# A minibinder against a Verrucomicrobiota ester cyclase

The starting design was a 94-residue minibinder that laid two helices across the strands of an ester cyclase from a Verrucomicrobiota bacterium. No binding was measured: every structure and outcome here came from a computer model.

Target sequence: MDPLEVVRRFFQEVWNGRRLELLDELVDPNCVTHQLRSVRGSVESLPRGPAALREHIAGWLKAFPDISVTTDLQTALGPNVVSWVTMRGTHRGVWQGVLPTNRETTIRTVAQHRVENGRIVEDWVMVETLGLFQQLRLVPPTPELLAAGR

Starting binder: GVSVRRISPDEIEFRYSSESGKLVIEIKLRFEGDEVEFRFKNFQTGEPISFKGKISSPEVLVKIALPAFRFVQQHPEAFDLFMAVLRVIVERRQ

Computed backbone of the complex, before any changes:
């Protein structure tokens, strides 16, 4: 399966379609994810095969049951797929210990997925986590942060 | 911290400096018609990366993003720099 088609199905069928059973087909058992986050400049590299990824996505769906993913730009070169993605949802469930705020959120994400033999084997995800926390009113807007830090 | 400076309508400079003020990275984007020239300098030890190509080409976007992901993985503080670079490229393609 073409790398672009694999990643398209990952966003549109698994995330948007809620077809988490497809992860066994689309994701390698030994897949590794590199989480790159804006809050506190953190990096986390961890094994995230189909079972772990199902649990990860289910956590997002529990907290943001209406979450939808728009692929604003997606392109590939060989096995590597780069996606510029906008995730939209309403915070209606407990997320990372935070009680529901009922706020609408827009989360911008840039991701690279490496596809081998029709399966995702490694990915890199840059999530604008600070923006999410600000939309949930857990962190002040950037102008207030800059003023407070100075 | 991250700084962005527009040299001209077609040339943008991105810089990341450490907390001590030491320049760590410089990225320059230069647009000419439908082409973009990407130049990346790592002032610590890295070899410079430079290429150009059509902004609509999958090759250009991937060739900029792949090194960016690797660099941010090793230098998470550069997250905002590379998000800004990628945003400019995506906006220019549209």

On the binder's first helix, Phe69 lay against target Val110, Ala111, Gln112, Trp124 and Met126, while Gln73 hydrogen-bonded to target His34 and Trp124. On the second, Phe79 spanned target residues 36–38 and 126–128, and Met83, Leu86, Arg87 and Val90 gathered around target Trp84.

Each variant was made from the best design so far, the reference, and compared with it. Mutations always name binder residues.

## The helix ends and their surroundings

As a result of Arg93→Asn, predicted affinity was gained. Both side chains touched target Leu73 from the end of the second helix, so the local contact explained little. Elsewhere, binder Leu61 reached target Trp84, and Leu86 gained a backbone hydrogen bond with it and a contact with target Val110, while a few other contacts lapsed. The smaller, neutral residue may have let the helices settle differently. Asn93 was carried forward.

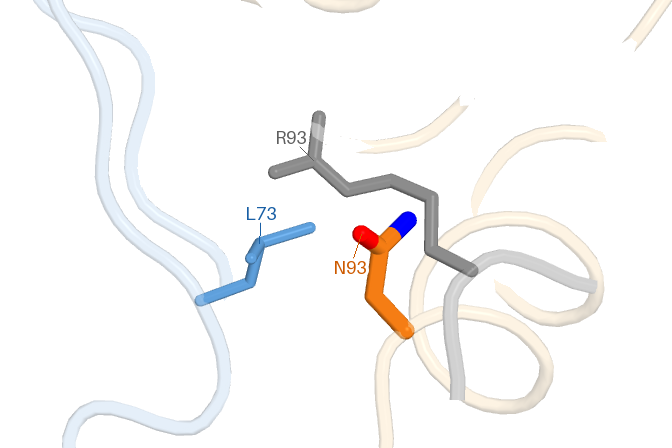
Arg93→Asn beside target Leu73, with the old side chain gray, the new one orange and target residues blue. Each close-up shows one of several predicted models, with close polar atoms joined by dashes; only those that persist from model to model count as bonds in the text.

For Pro58→Lys/Gln73→Asp/Met83→Lys, predicted affinity was greatly diminished. The model could no longer place the binder reliably. Pro58 had only grazed the target, but Gln73 had hydrogen-bonded to target His34 and Trp124, and Met83 had rested on target Val110, Met126 and Glu128. Charges in these partly nonpolar surroundings may have been costly, though no single mutation could be blamed.

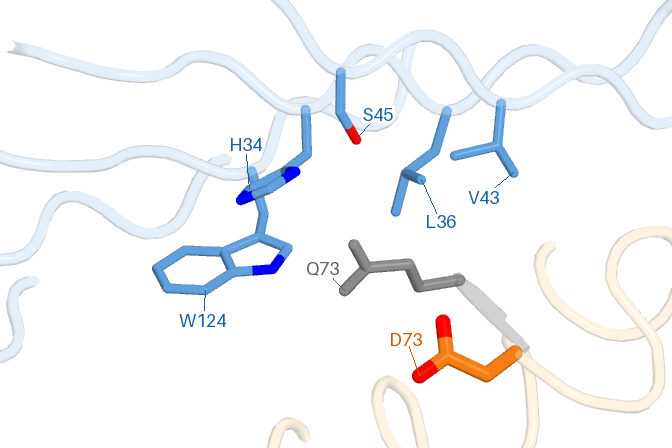
Gln73→Asp, laid onto the earlier design's pose, with target His34, Leu36, Val43, Ser45 and Trp124.

Swapping in Val90→Tyr gave a binder predicted to be stronger. Valine had touched target Leu73 and Trp84; tyrosine kept both and extended to target Asp72. A longer side chain with a polar tip plausibly suited this spot, where nonpolar surface bordered an acid. The reference now carried Asn93 and Tyr90.

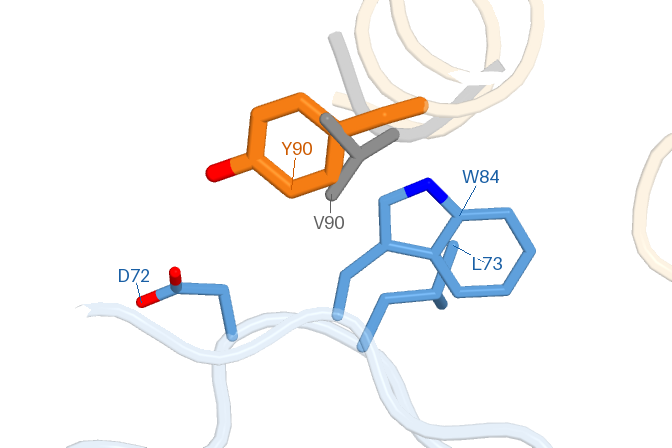
Val90→Tyr with target Asp72, Leu73 and Trp84.

The Phe82→Asp variant's affinity was estimated to be lower than that of the reference. Either residue only brushed target Met126, although binder Val62 lost its contact with target Val82. The contacts offered little explanation; perhaps the ring had supported the binder's own fold.

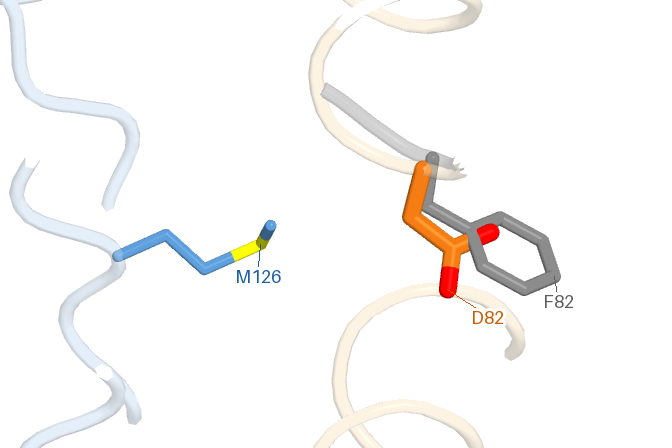
Phe82→Asp near target Met126.

## Across the central strands

With Leu61→Ala/Phe69→Tyr/Asp80→Glu, predicted binding went sharply down. No dependable pose emerged. Leu61 had touched target Thr75, Phe69 had covered the patch around target Val110 and Trp124, and Asp80 had hardly reached target Ser38. Trimming the leucine or burying a new hydroxyl could each have hurt, but their effects were not separated.

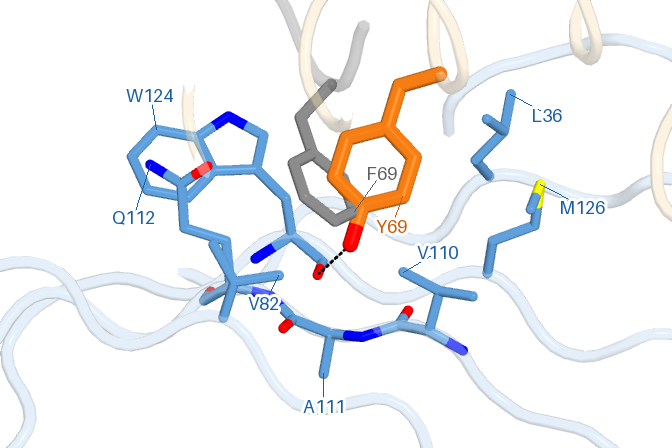
Phe69→Tyr among target Leu36, Val82, Val110, Ala111, Gln112, Trp124 and Met126.

Should Val62→Gly/Leu66→Ser/Arg87→Ala be made, the model predicted, recognition would deteriorate badly. Val62 had leaned on target Leu77 and Val82, which glycine merely skimmed. Leu66 had lain against target Asn80 and Gln112, whereas serine offered just a hydrogen bond to Gln112. Position 87 made little contact either way, and binder Arg70 lost touch with target Trp124. The new hydrogen bond apparently could not repay the combined loss of bulk, and glycine may also have loosened the helix.

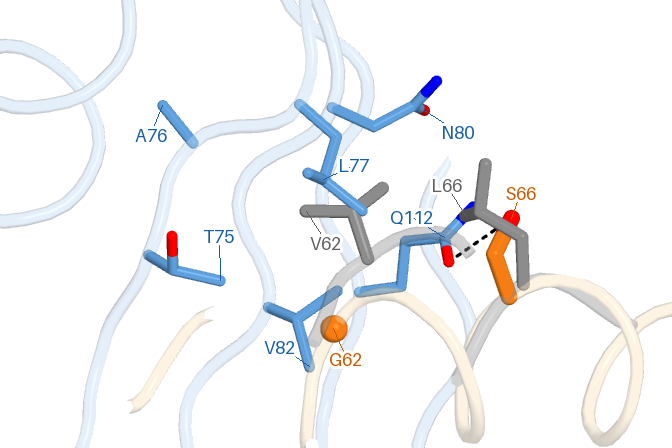
Val62→Gly/Leu66→Ser with target Thr75, Ala76, Leu77, Asn80, Val82 and Gln112.

As a result of Leu66→Met, predicted affinity was neither appreciably gained nor lost. Methionine kept the contact with target Asn80 but gave up Gln112, suggesting some latitude among nonpolar side chains of similar size. The reference kept leucine.

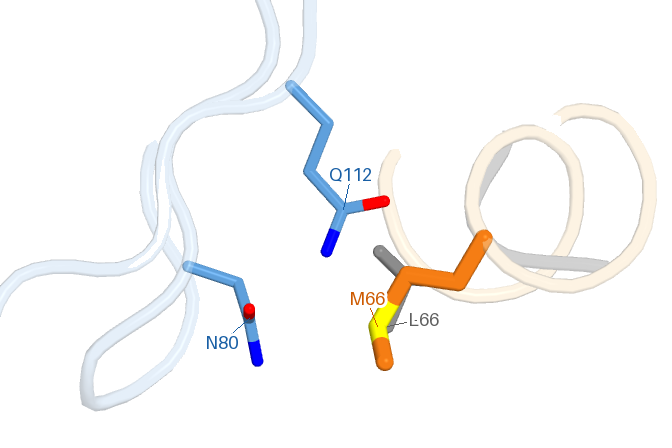
Leu66→Met beside target Asn80 and Gln112.

For Leu86→Gly, modelled affinity fell far below the reference. Leucine had nestled against target Trp84 and Val110, with a backbone hydrogen bond to Trp84; glycine scarcely met the tryptophan. Binder Arg70, Phe79 and Tyr90 also lost contacts. Removing the side chain probably left a hydrophobic gap and made the second helix less stable.

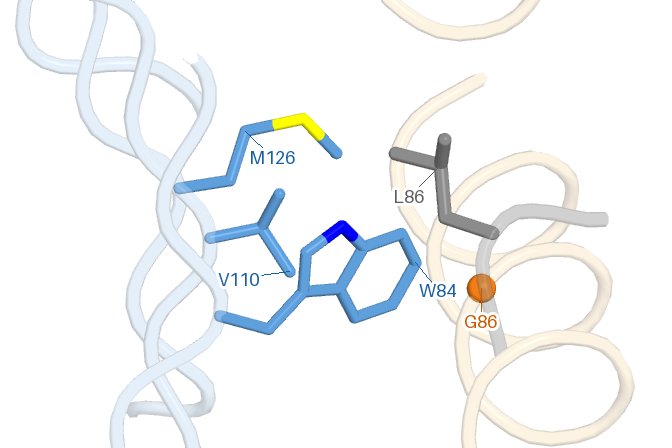
Leu86→Gly with target Trp84, Val110 and Met126.

Swapping in Phe69→Trp left a binder predicted to be much weaker. Phenylalanine had fitted among target Val110, Ala111, Gln112, Trp124 and Met126, but with tryptophan the model found no trustworthy arrangement. Since this mutation came alone, the likeliest reading was that the larger ring did not fit.

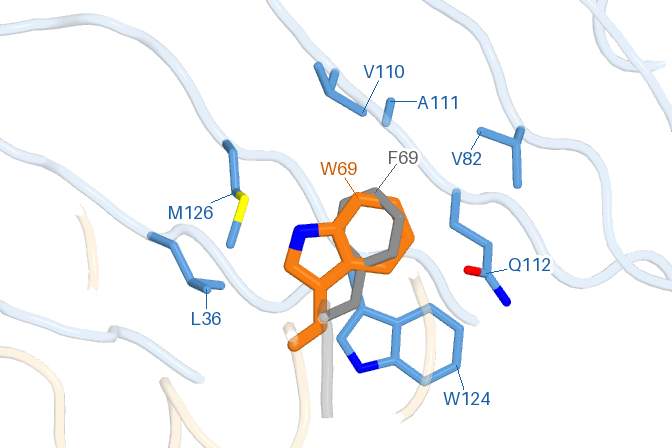
Phe69→Trp among target Leu36, Val82, Val110, Ala111, Gln112, Trp124 and Met126.

## Around target Leu36, Trp124 and Met126

The Pro76→Ile/Phe79→His/Ile89→Leu variant's affinity was estimated to be lower than the reference's. In the loop between the helices, isoleucine kept proline's contacts with target residues 41–43 and added Leu36 and Arg37. Histidine hydrogen-bonded to the backbone of target Leu36, but lost phenylalanine's contacts with Arg37, Val127 and Glu128. Leu89 no longer steadily reached the target, where isoleucine had grazed Trp84. Reduced coverage at position 79 was one possible cause, as was a more flexible loop.

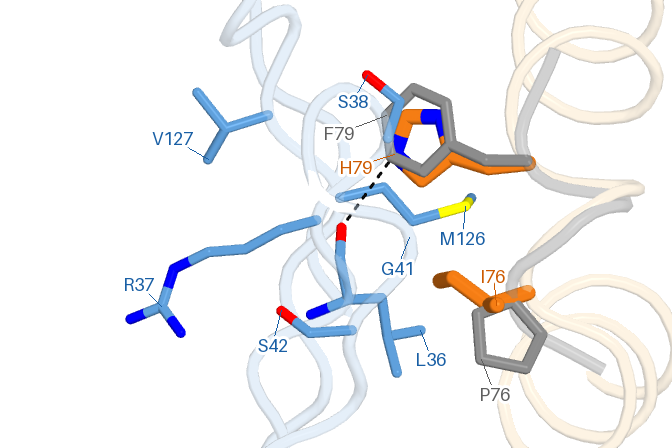
Phe79→His/Pro76→Ile with target Leu36, Arg37, Ser38, Gly41, Ser42, Met126 and Val127.

With Pro58→Ser/Phe69→Leu/Tyr90→Lys, predicted binding went up. Serine settled against target Thr75, which proline had only brushed. Leucine retained target Gln112, Trp124 and Met126 while releasing Val110 and Ala111. Lysine gave up target Leu73, stayed on Trp84 and formed a salt bridge with Asp72, a natural role for a long nonpolar stem ending in a positive charge. Credit could not be divided, but position 69 evidently did not require a ring. All three mutations joined Asn93 in the reference.

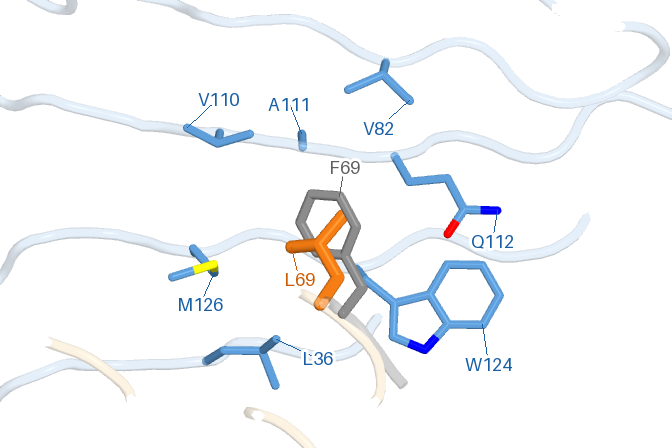
Phe69→Leu among target Leu36, Val82, Val110, Ala111, Gln112, Trp124 and Met126.

Should Leu69→Arg/Gln73→Leu/Phe79→Gln be made, recognition was expected to deteriorate severely. The binder shifted on the target. Arginine lost target Met126, and Leu73 could not make glutamine's hydrogen bonds to target His34 and Trp124, although it gained a backbone hydrogen bond with target Arg37. Gln79 hydrogen-bonded to the backbone of target Val127 but abandoned residues 36–38. Together, the mutations seemed to mismatch polar and nonpolar sites.

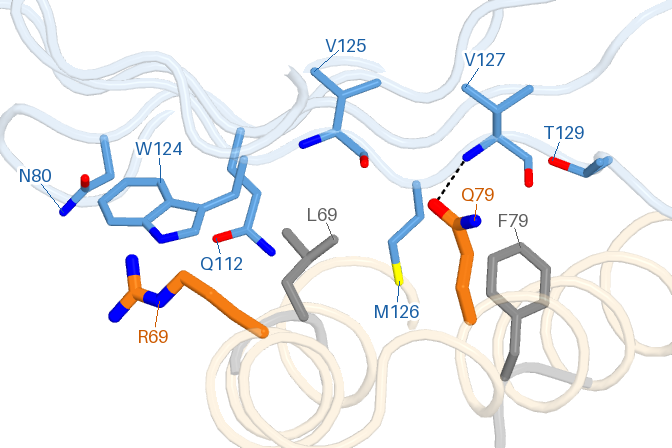
Phe79→Gln/Leu69→Arg with target Asn80, Gln112, Trp124, Val125, Met126, Val127 and Thr129.

As a result of Ala65→Pro, a great deal of predicted affinity was lost. Alanine had sat against target Val82, and the proline variant could not be positioned with confidence. Proline lacks the backbone NH that a helix relies on, so it probably distorted the first helix.

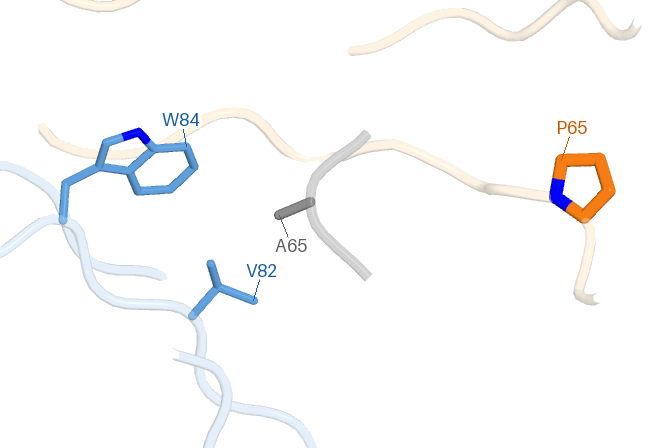
Ala65→Pro, laid onto the earlier design's pose, with target Val82 and Trp84.

For Phe79→Glu, computed affinity was strongly diminished. Glutamate still touched target Met126 and Val127, and hydrogen-bonded to Thr129 and the Val127 backbone, but lost Leu36, Arg37, Ser38 and Glu128. As in the histidine and glutamine variants, new hydrogen bonds appeared to be a poor trade for the ring's broad coverage. A negative charge near target Glu128 may have added to the cost.

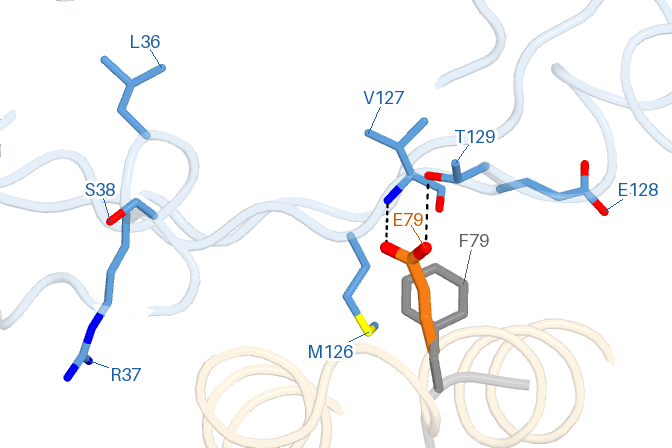
Phe79→Glu with target Leu36, Arg37, Ser38, Met126, Val127, Glu128 and Thr129.

Swapping in Gln73→Ala produced a binder predicted to be far weaker. No reliable pose remained. Glutamine had touched target His34 and Leu36 and hydrogen-bonded to His34 and Trp124, bonds beyond alanine's methyl group. This isolated mutation suggested that the amide helped locate the binder, consistent with the aspartate and leucine variants.

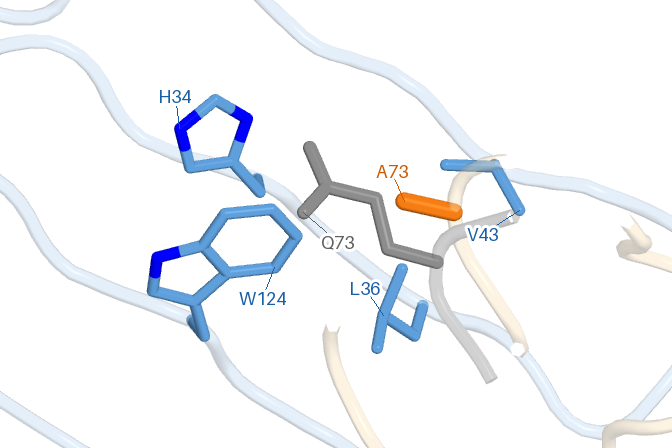
Gln73→Ala with target His34, Leu36, Val43 and Trp124.

## What this target wants from a binder

The best design overall carried Pro58→Ser/Phe69→Leu/Val90→Lys/Arg93→Asn. It was predicted to bind far better than the start, with a confidently modelled interface.

Final binder: GVSVRRISPDEIEFRYSSESGKLVIEIKLRFEGDEVEFRFKNFQTGEPISFKGKISSSEVLVKIALPALRFVQQHPEAFDLFMAVLRVIKERNQ

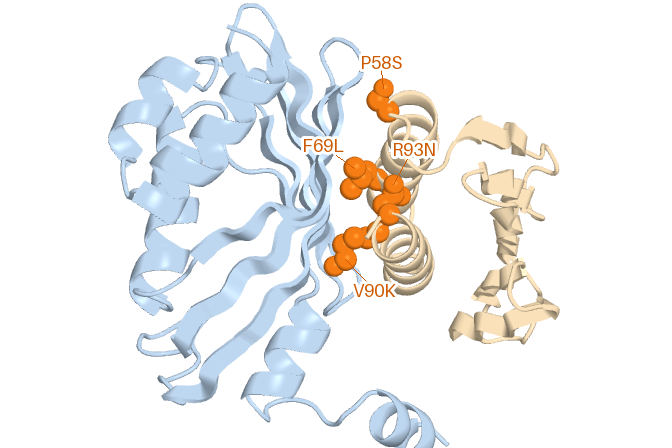
The final complex, with the target pale blue, the binder pale orange and the side chains that differ from the start as orange spheres.

The predictions favored three anchors on the binder: Gln73 hydrogen-bonding to target His34 and Trp124, Phe79 spanning the surface from target Leu36 to Glu128, and Leu86 against target Trp84 and Val110. They also favored a small, helix-compatible residue at 65 and a nonpolar one no larger than phenylalanine at 69, with leucine or methionine at 66.

Toward the rim, the model preferred a long side chain at 90 that could lie on target Trp84 and reach Asp72, and asparagine over arginine at 93. Ser58, Leu69 and Lys90 were supported only as a set.

The predictions argued against proline or glycine within the contact helices, tryptophan at 69, aspartate at 82, and trading broad nonpolar contact for an extra hydrogen bond.